# Shaping a nanobody against Fgd5

The target is mouse FYVE, RhoGEF and PH domain-containing protein 5 (Fgd5).

Target sequence: RALVIAQELLSSEKAYVQMLQHLSLDFHGAVLRALENVEQEGREPLAQEELRQGLRELPAICDLHQGILESLEQRLGDCGEGQPQVADIFLAREQEFEHHAAHILQFDRYLGLLAESCLLSPRLATTVREFEQSSQGGGQSMKHRMLRVVQRLFQYQVLLTDYLNNLCPDSAEYDNTQSALTLISKVTDRANES

Starting nanobody, numbered sequentially along the chain: QLQLVETGGGLVKPGGSLRLSCVVSGFTFSRYWMAWVRQAPGKELEWVSSISSGGSYTYYEDSVKGRFTISTDNAKNTLYLQMSSLKPEDTAVYYCARESIYDRTFDEYFDHWGQGTQVTVSS

Computed backbone of the complex, before any changes:
């Protein structure tokens, strides 16, 4: 029961890392190259330096989740006896999750900057359109696709709540899972670092 | 059984307002991100707005930002879209949708949909 939910956490984390790698390596690189071409032409970038800085956060987010995935694979790849132990993976990354919260607050602003930059760069607009057209889900704008970055933190809340409900209340893993939920709820309720 | 039921569509003149509602049953509403998605005649589905679980964060497609407001009432299990300053370009079927959380691929964004409600903006 708890192991099944922990395996769902692993499976969904794999999919999420693949999505982040697609955004970080393919889309992010193409956008940065398009922005450099505008600078070479001597045009004054509207909000392009700020957009460039915001895009640099994607590799850090990808690194965080790659680390979570590797830890989950190690813990769950061993067909060990007894209850799974995954909650501390999240607890060990408190500072990184707080960094994500700060980025979440600015996320809508960065998407606005992307839209403005597309008006100044036909190449960038084409890059965004081509990435949107690769979707199989329909109705998915680039803005909505980028929201998946943010949504994962909230998905952890659902997954860890289900996990907690299948743990022995007297176990250390139960206590650690409660602490992990508190951490993630703090991050999602507080978009600003205080 | 999971159900999402949209109401509130209709005919309105440009500059007018409408409030769409989506009553939800069959799941813990406050735990999920919810969205509005629209489809204009002969066009593909277009994401309009999303609201985070718990309601603290709202997101909008650029063409509706400042004119549309997404909100929830958890006590009534109801999602709202308040639309103002409506334009002919807003004419579409509007769907309520739940954002996926157990998606093992990144190409399935919504796991449950309503039947839609028609909004027509014409002079």

Every structure and binding outcome here is predicted by computation rather than measured.

## CDR2 and position 106 in CDR3

Q: The binder's S56, in CDR2, has no stable partner, while F106, in CDR3, rests against target M19. Does S56T/F106L hurt binding?

A: No, predicted binding is essentially unchanged, so the start remains the working design. L106 reaches target Q18, M19 and H22, and its backbone hydrogen-bonds to R148, without evident benefit. T56 finds no partner.

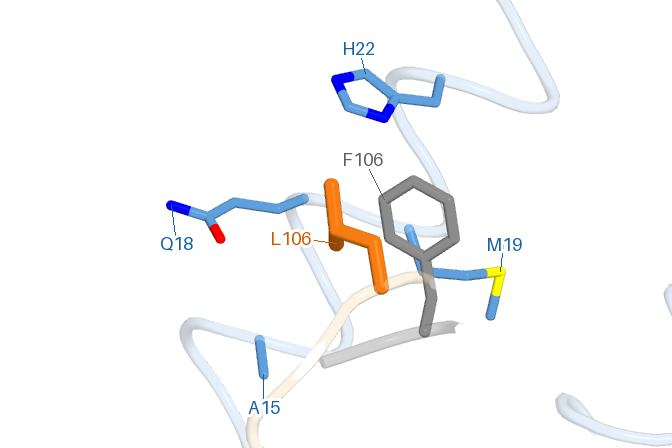
F106L beside target Q18, M19 and H22, with the old side chain gray, the new one orange and target residues blue. In every panel, a dashed line is a polar contact in that particular model; the discussion ignores those that don't recur across predictions.

Q: The binder's S53, in CDR2, grazes target F154, and F106 meets target M19. Is S53P/F106L an upgrade or a downgrade?

A: Neither; it is predicted to be a sideways move and is set aside. Proline settles against target F154 and leucine against Q18 and M19, but binder W33 loses target V150.

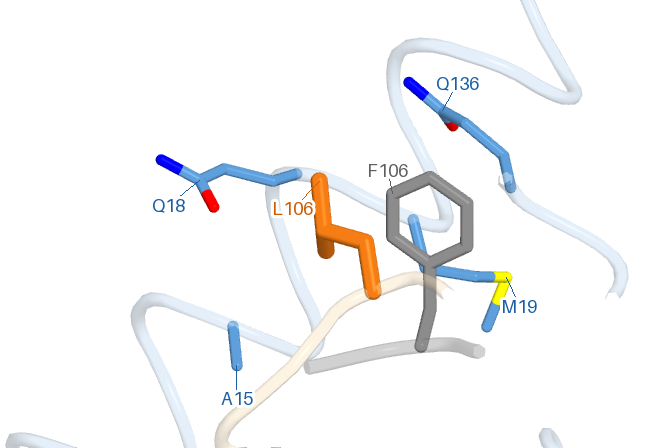
F106L near target A15, Q18, M19 and Q136.

Q: Starting again from the binder's unpartnered S56 and its F106 on target M19, does S56K/F106L represent an improvement?

A: Yes, a predicted improvement, and it becomes the working design. K56 forms a salt bridge with target D189, while L106 touches target Q18, M19 and H22. Since F106L brings no gain in the earlier pairings, the charge pair is the likelier cause.

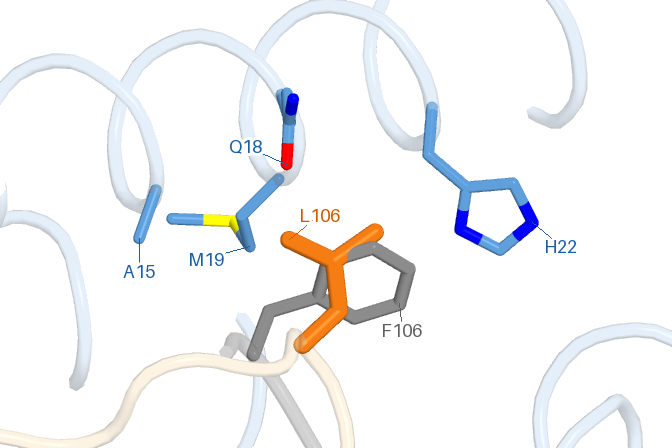
F106L among target A15, Q18, M19 and H22.

Q: In the binder's CDR2, G54 has no lasting contact and K56 pairs with target D189. What does G54S/K56S do to binding?

A: It impairs predicted binding and is dropped. Neither serine holds the target, and binder R31 loses its salt bridge to target D162. The missing charge pairs may explain this, though replacing a flexible glycine could also matter.

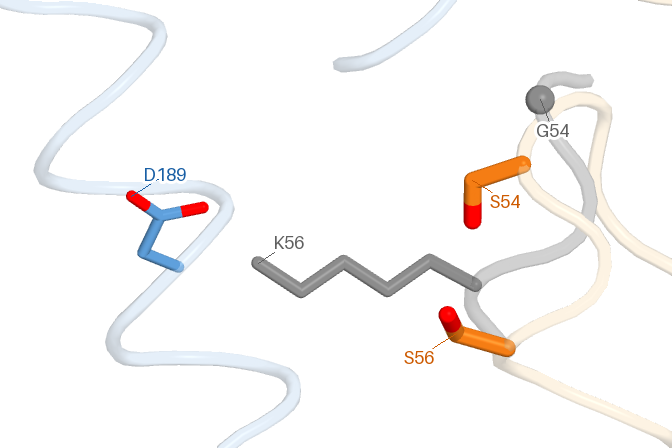
K56S and G54S, shown with target D189.

Q: The binder's W33, in CDR1, lies against target V150, Q151 and F154; K56 pairs with target D189, and L106 meets target Q18, M19 and H22. Does W33F/K56S/L106F outperform the working design?

A: No, it is predicted to underperform and is discarded. The smaller F33 misses target V150, S56 loses the salt bridge, and F106 touches target M19 and R148. Any of these changes could contribute.

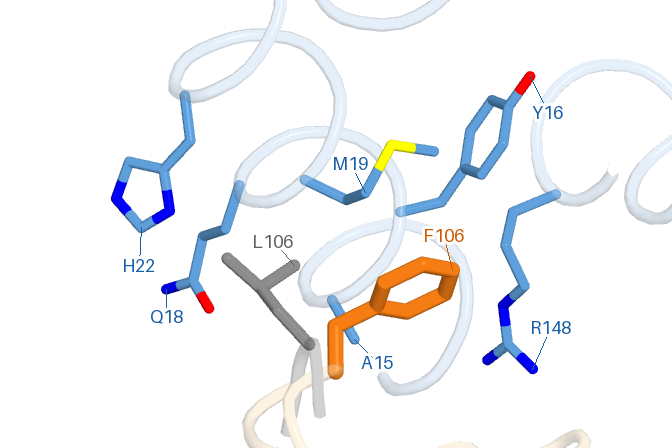
L106F near target Q18, M19, H22 and R148.

Q: The binder's S50, in CDR2, only brushes target H144, while K56 pairs with target D189. How would S50T/K56S change the interaction?

A: It would weaken it, by prediction, so the working design stands. T50 contacts target L147, and S56 hydrogen-bonds to the backbone of target A191. Binder R31 switches from target D162 to E193, suggesting a shifted pose whose new contacts do not repay the losses.

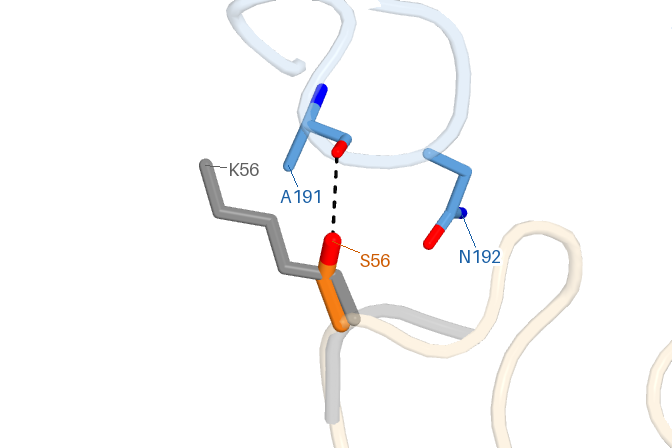
K56S near target A191 and N192, with the old binder laid onto the new pose.

## CDR3 and the target helices

Q: The binder's I101, in CDR3, leans on target Q155, and K56 still pairs with target D189. Does K56S/I101F hurt binding?

A: No, it is predicted to help slightly and becomes the working design. F101 spans target Q155, V158 and L159 and makes a backbone hydrogen bond to Q155. S56 has no stable partner, so broader hydrophobic contact plausibly offsets the lost salt bridge.

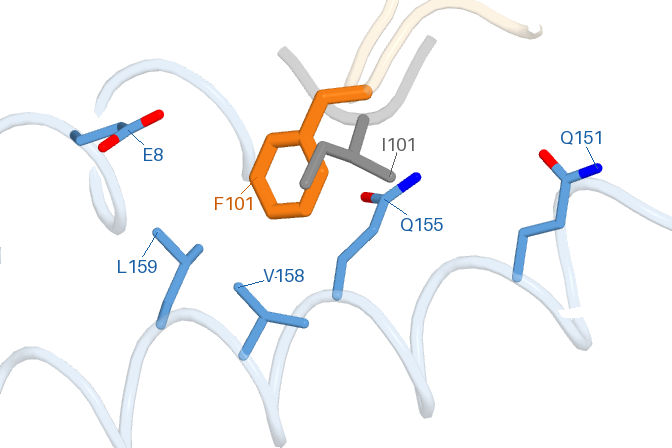
I101F beside target Q155, V158 and L159.

Q: The binder's F101 now covers target Q155, V158 and L159, D103 forms a salt bridge with target R148, and L106 touches target M19 and Q136. Is F101V/D103M/L106E an upgrade or a downgrade?

A: A predicted upgrade, and all three substitutions carry forward. V101 keeps the same neighbors without the backbone hydrogen bond. M103 trades the salt bridge for contact with target S12 and Y16, while E106 hydrogen-bonds to target H22 and the M19 backbone. A flexible nonpolar chain and a polar tip may suit this helix, but the gain belongs to the set.

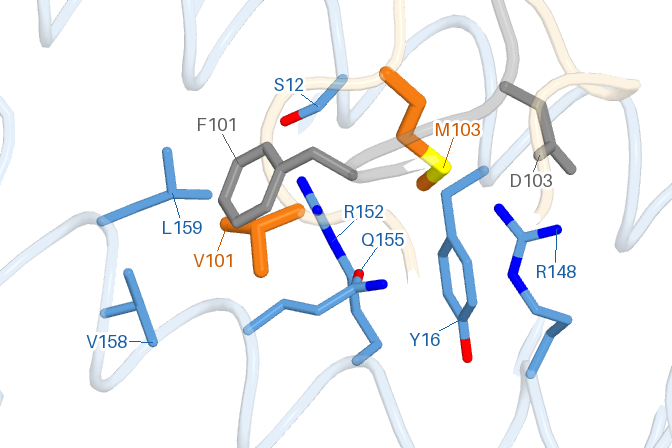
F101V and D103M among target S12, Y16, R148, Q155, V158 and L159.

Q: The binder's E106 lies along target M19, hydrogen-bonding to its backbone and to H22. Does E106I represent an improvement?

A: No, a predicted regression, so glutamate stays. Isoleucine still touches target M19, but its side chain cannot hydrogen-bond. This lone substitution suggests that the carboxylate supplies something nonpolar contact does not.

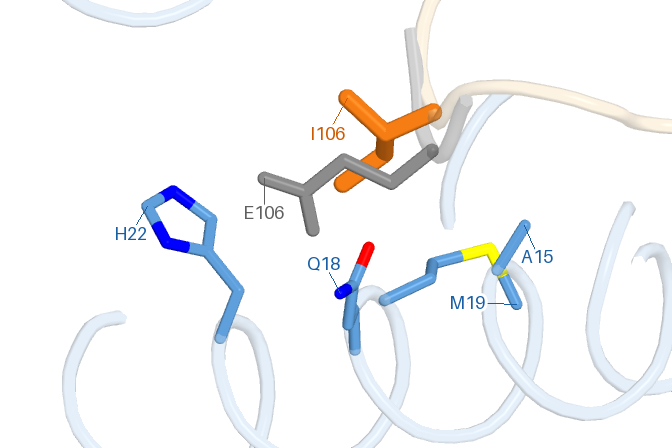
E106I near target Q18, M19 and H22.

## CDR2, the framework and the middle of CDR3

Q: The binder's Y57, in CDR2, contacts target F154 and N192 and hydrogen-bonds to the latter's backbone. Binder S53 and T105 skim target F154 and A15, respectively. What does S53P/Y57H/T105S do to binding?

A: It leaves predicted binding about the same and is not kept. H57 bonds to the backbones of target A191 and N192 but leaves F154, which the proline now meets. S105 stays peripheral. The exchanges may simply balance.

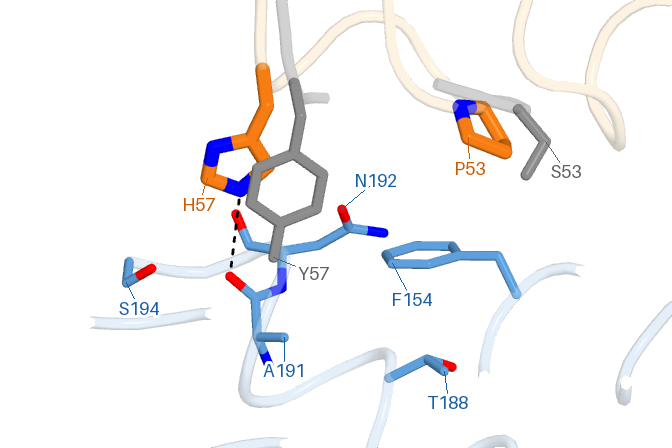
Y57H and S53P near target F154, A191 and N192.

Q: The binder's framework K65 sits near the like charge of target K143, while S53 and T105 still skim target F154 and A15. Does S53P/K65Y/T105S outperform the working design?

A: No, they are predicted to perform alike, and nothing carries forward. P53 meets target F154, S105 changes little, and Y65 finds no stable partner. The like-charge repulsion therefore seems minor.

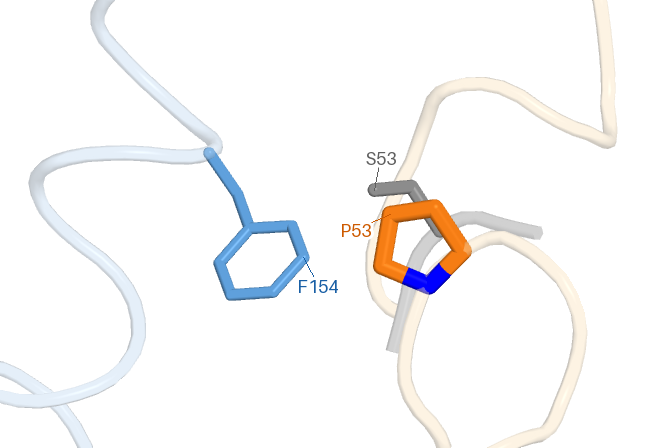
S53P beside target F154.

Q: The binder's V101 contacts target Q155, V158 and L159, M103 meets target S12 and Y16, and E106 bonds to target M19 and H22. How would V101L/M103D/E106L change the interaction?

A: It is predicted to weaken it greatly and is rejected. L101 makes only a backbone hydrogen bond to target Q155, D103 regains target R148 but leaves S12 and Y16, and L106 merely touches target M19. The restored salt bridge apparently cannot replace the lost packing and hydrogen bonds.

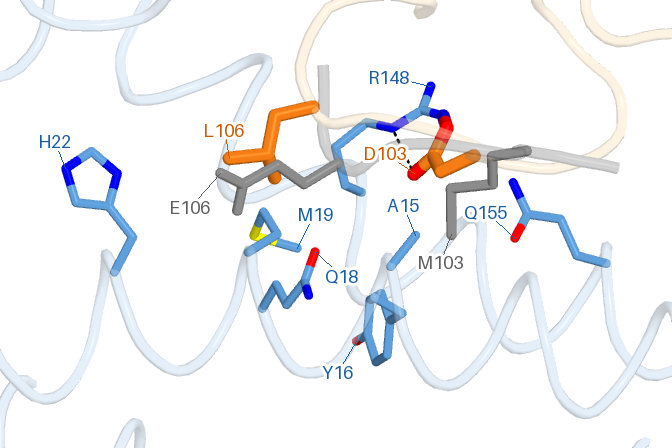
E106L and M103D among target Y16, M19, H22 and R148.

## The target's Q136 loop, F154 and N192

Q: The binder's Y57 engages target F154 and N192, while D107, in CDR3, has no lasting contact. Does Y57H/D107Y hurt binding?

A: No, it helps slightly in the prediction and becomes the working design. H57 touches target N192 and bonds to the A191 backbone. Y107 lies against target Q136 and G138 and hydrogen-bonds to the backbones of S135 and Q136. Tyrosine's reach into this loop may explain the gain, though neither substitution is tested alone.

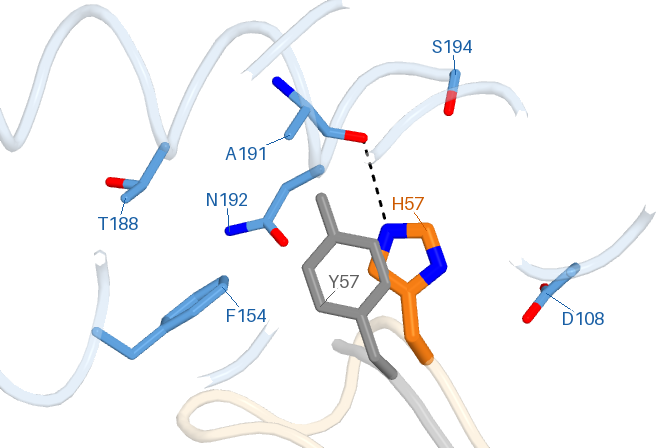
Y57H near target F154, A191 and N192.

Q: The binder's S53, T105 and E108 make only glancing contact with target F154, A15 and R148, respectively. Is S53P/T105S/E108D an upgrade or a downgrade?

A: Neither; predicted binding holds level, and the working design stays. P53 rests on target F154, while S105 and D108 remain marginal, probably too loosely engaged for such conservative changes to matter.

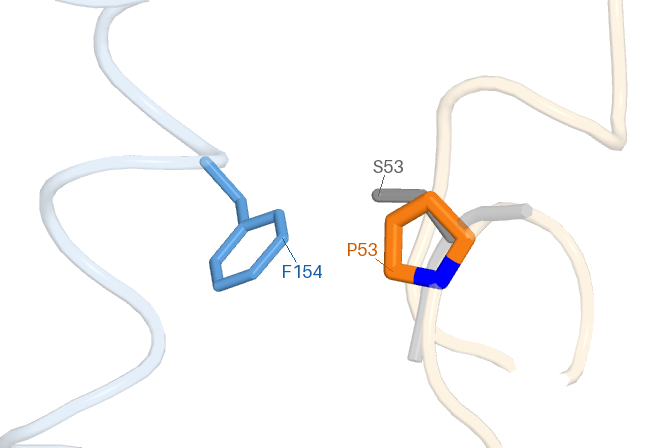
S53P shown with target F154.

Q: The binder's S56 now touches and hydrogen-bonds to target N192. Does S56Y represent an improvement?

A: No; modelled binding is neither better nor worse, so serine stays. Tyrosine still touches target N192 but loses the hydrogen bond, and its larger ring finds no new partner.

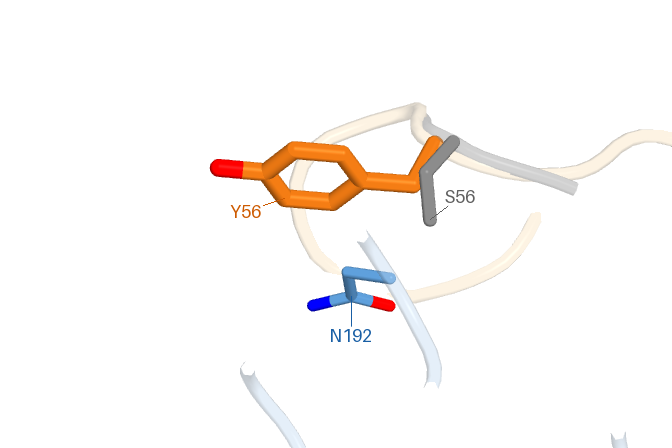
S56Y beside target N192.

Q: With the binder's S53 still grazing target F154, what does S53P alone do to binding?

A: It leaves predicted binding essentially unchanged and is set aside. Proline's nonpolar ring again meets target F154, but binder R31 loses its bonds to target V158 and D162, and W33 loses target V150, possibly cancelling any benefit.

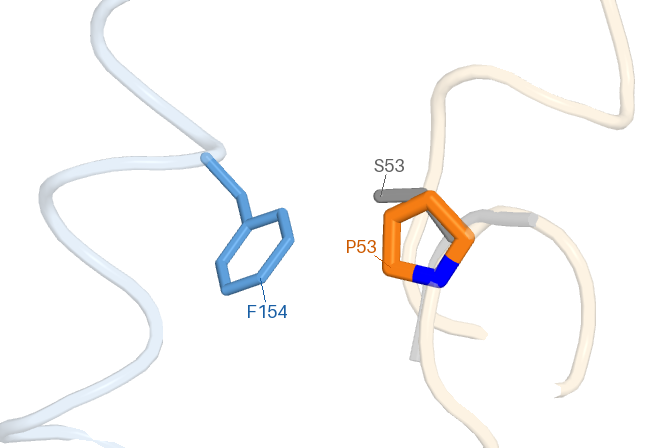
S53P next to target F154.

## CDR1 near target D162

Q: The binder's R31 lies against target V158 and T161, hydrogen-bonds to the V158 backbone and forms a salt bridge with D162. Does R31N outperform the working design?

A: No, it is predicted to underperform, and arginine stays. The short, neutral asparagine only brushes target V158, suggesting that this site rewards arginine's reach, its charge or both.

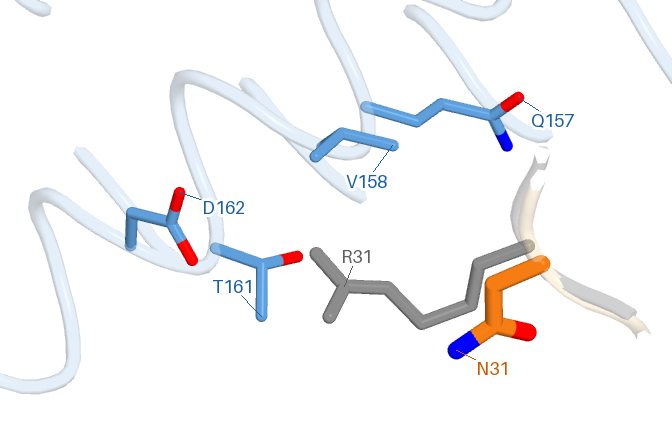
R31N near target V158, T161 and D162.

## The whole interface

The best design is the working design reached with Y57H/D107Y. It differs from the start by Y57H/I101V/D103M/F106E/D107Y and is predicted to bind far better, with a confidently modelled interface.

Final sequence: QLQLVETGGGLVKPGGSLRLSCVVSGFTFSRYWMAWVRQAPGKELEWVSSISSGGSHTYYEDSVKGRFTISTDNAKNTLYLQMSSLKPEDTAVYYCARESVYMRTEYEYFDHWGQGTQVTVSS

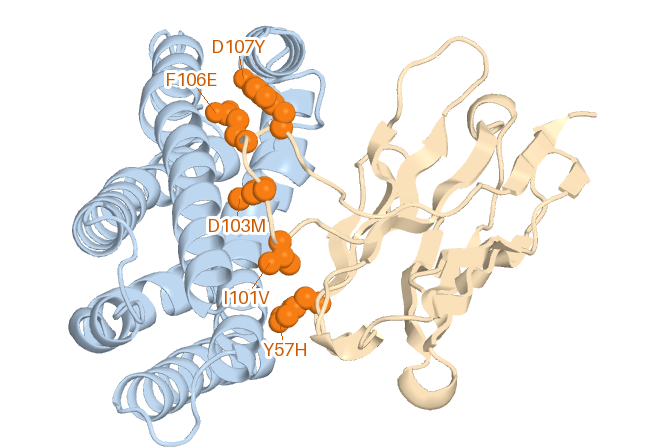
The final complex, with the target pale blue, the binder pale orange and side chains that differ from the start as orange spheres.

The predictions favor a CDR3 that mixes nonpolar and polar contacts. Binder position 101 suits a hydrophobic residue that reaches target V158 and L159, as valine and phenylalanine do. Methionine at 103 fits against target S12, A15 and Y16, and tyrosine at 107 reaches the target's Q136 loop, though all these preferences come from combined substitutions. Support is more direct for glutamate at 106, which engages target H22 and R145 in the final model, and for CDR1's arginine at 31, facing target D162.

The binder's aromatic W33, W47, Y59 and Y109 line the target helix from K143 to F154 and are retained, although none is tested alone. Lysine at 56 appears useful early but is untested in the final design. Variants with changes at binder positions 53, 65, 105 and 108 bring no predicted gain. The predictions argue against a short, neutral residue at 31, against replacing E106 with a hydrophobic one, and most strongly against giving up the contacts of V101, M103 and E106 together.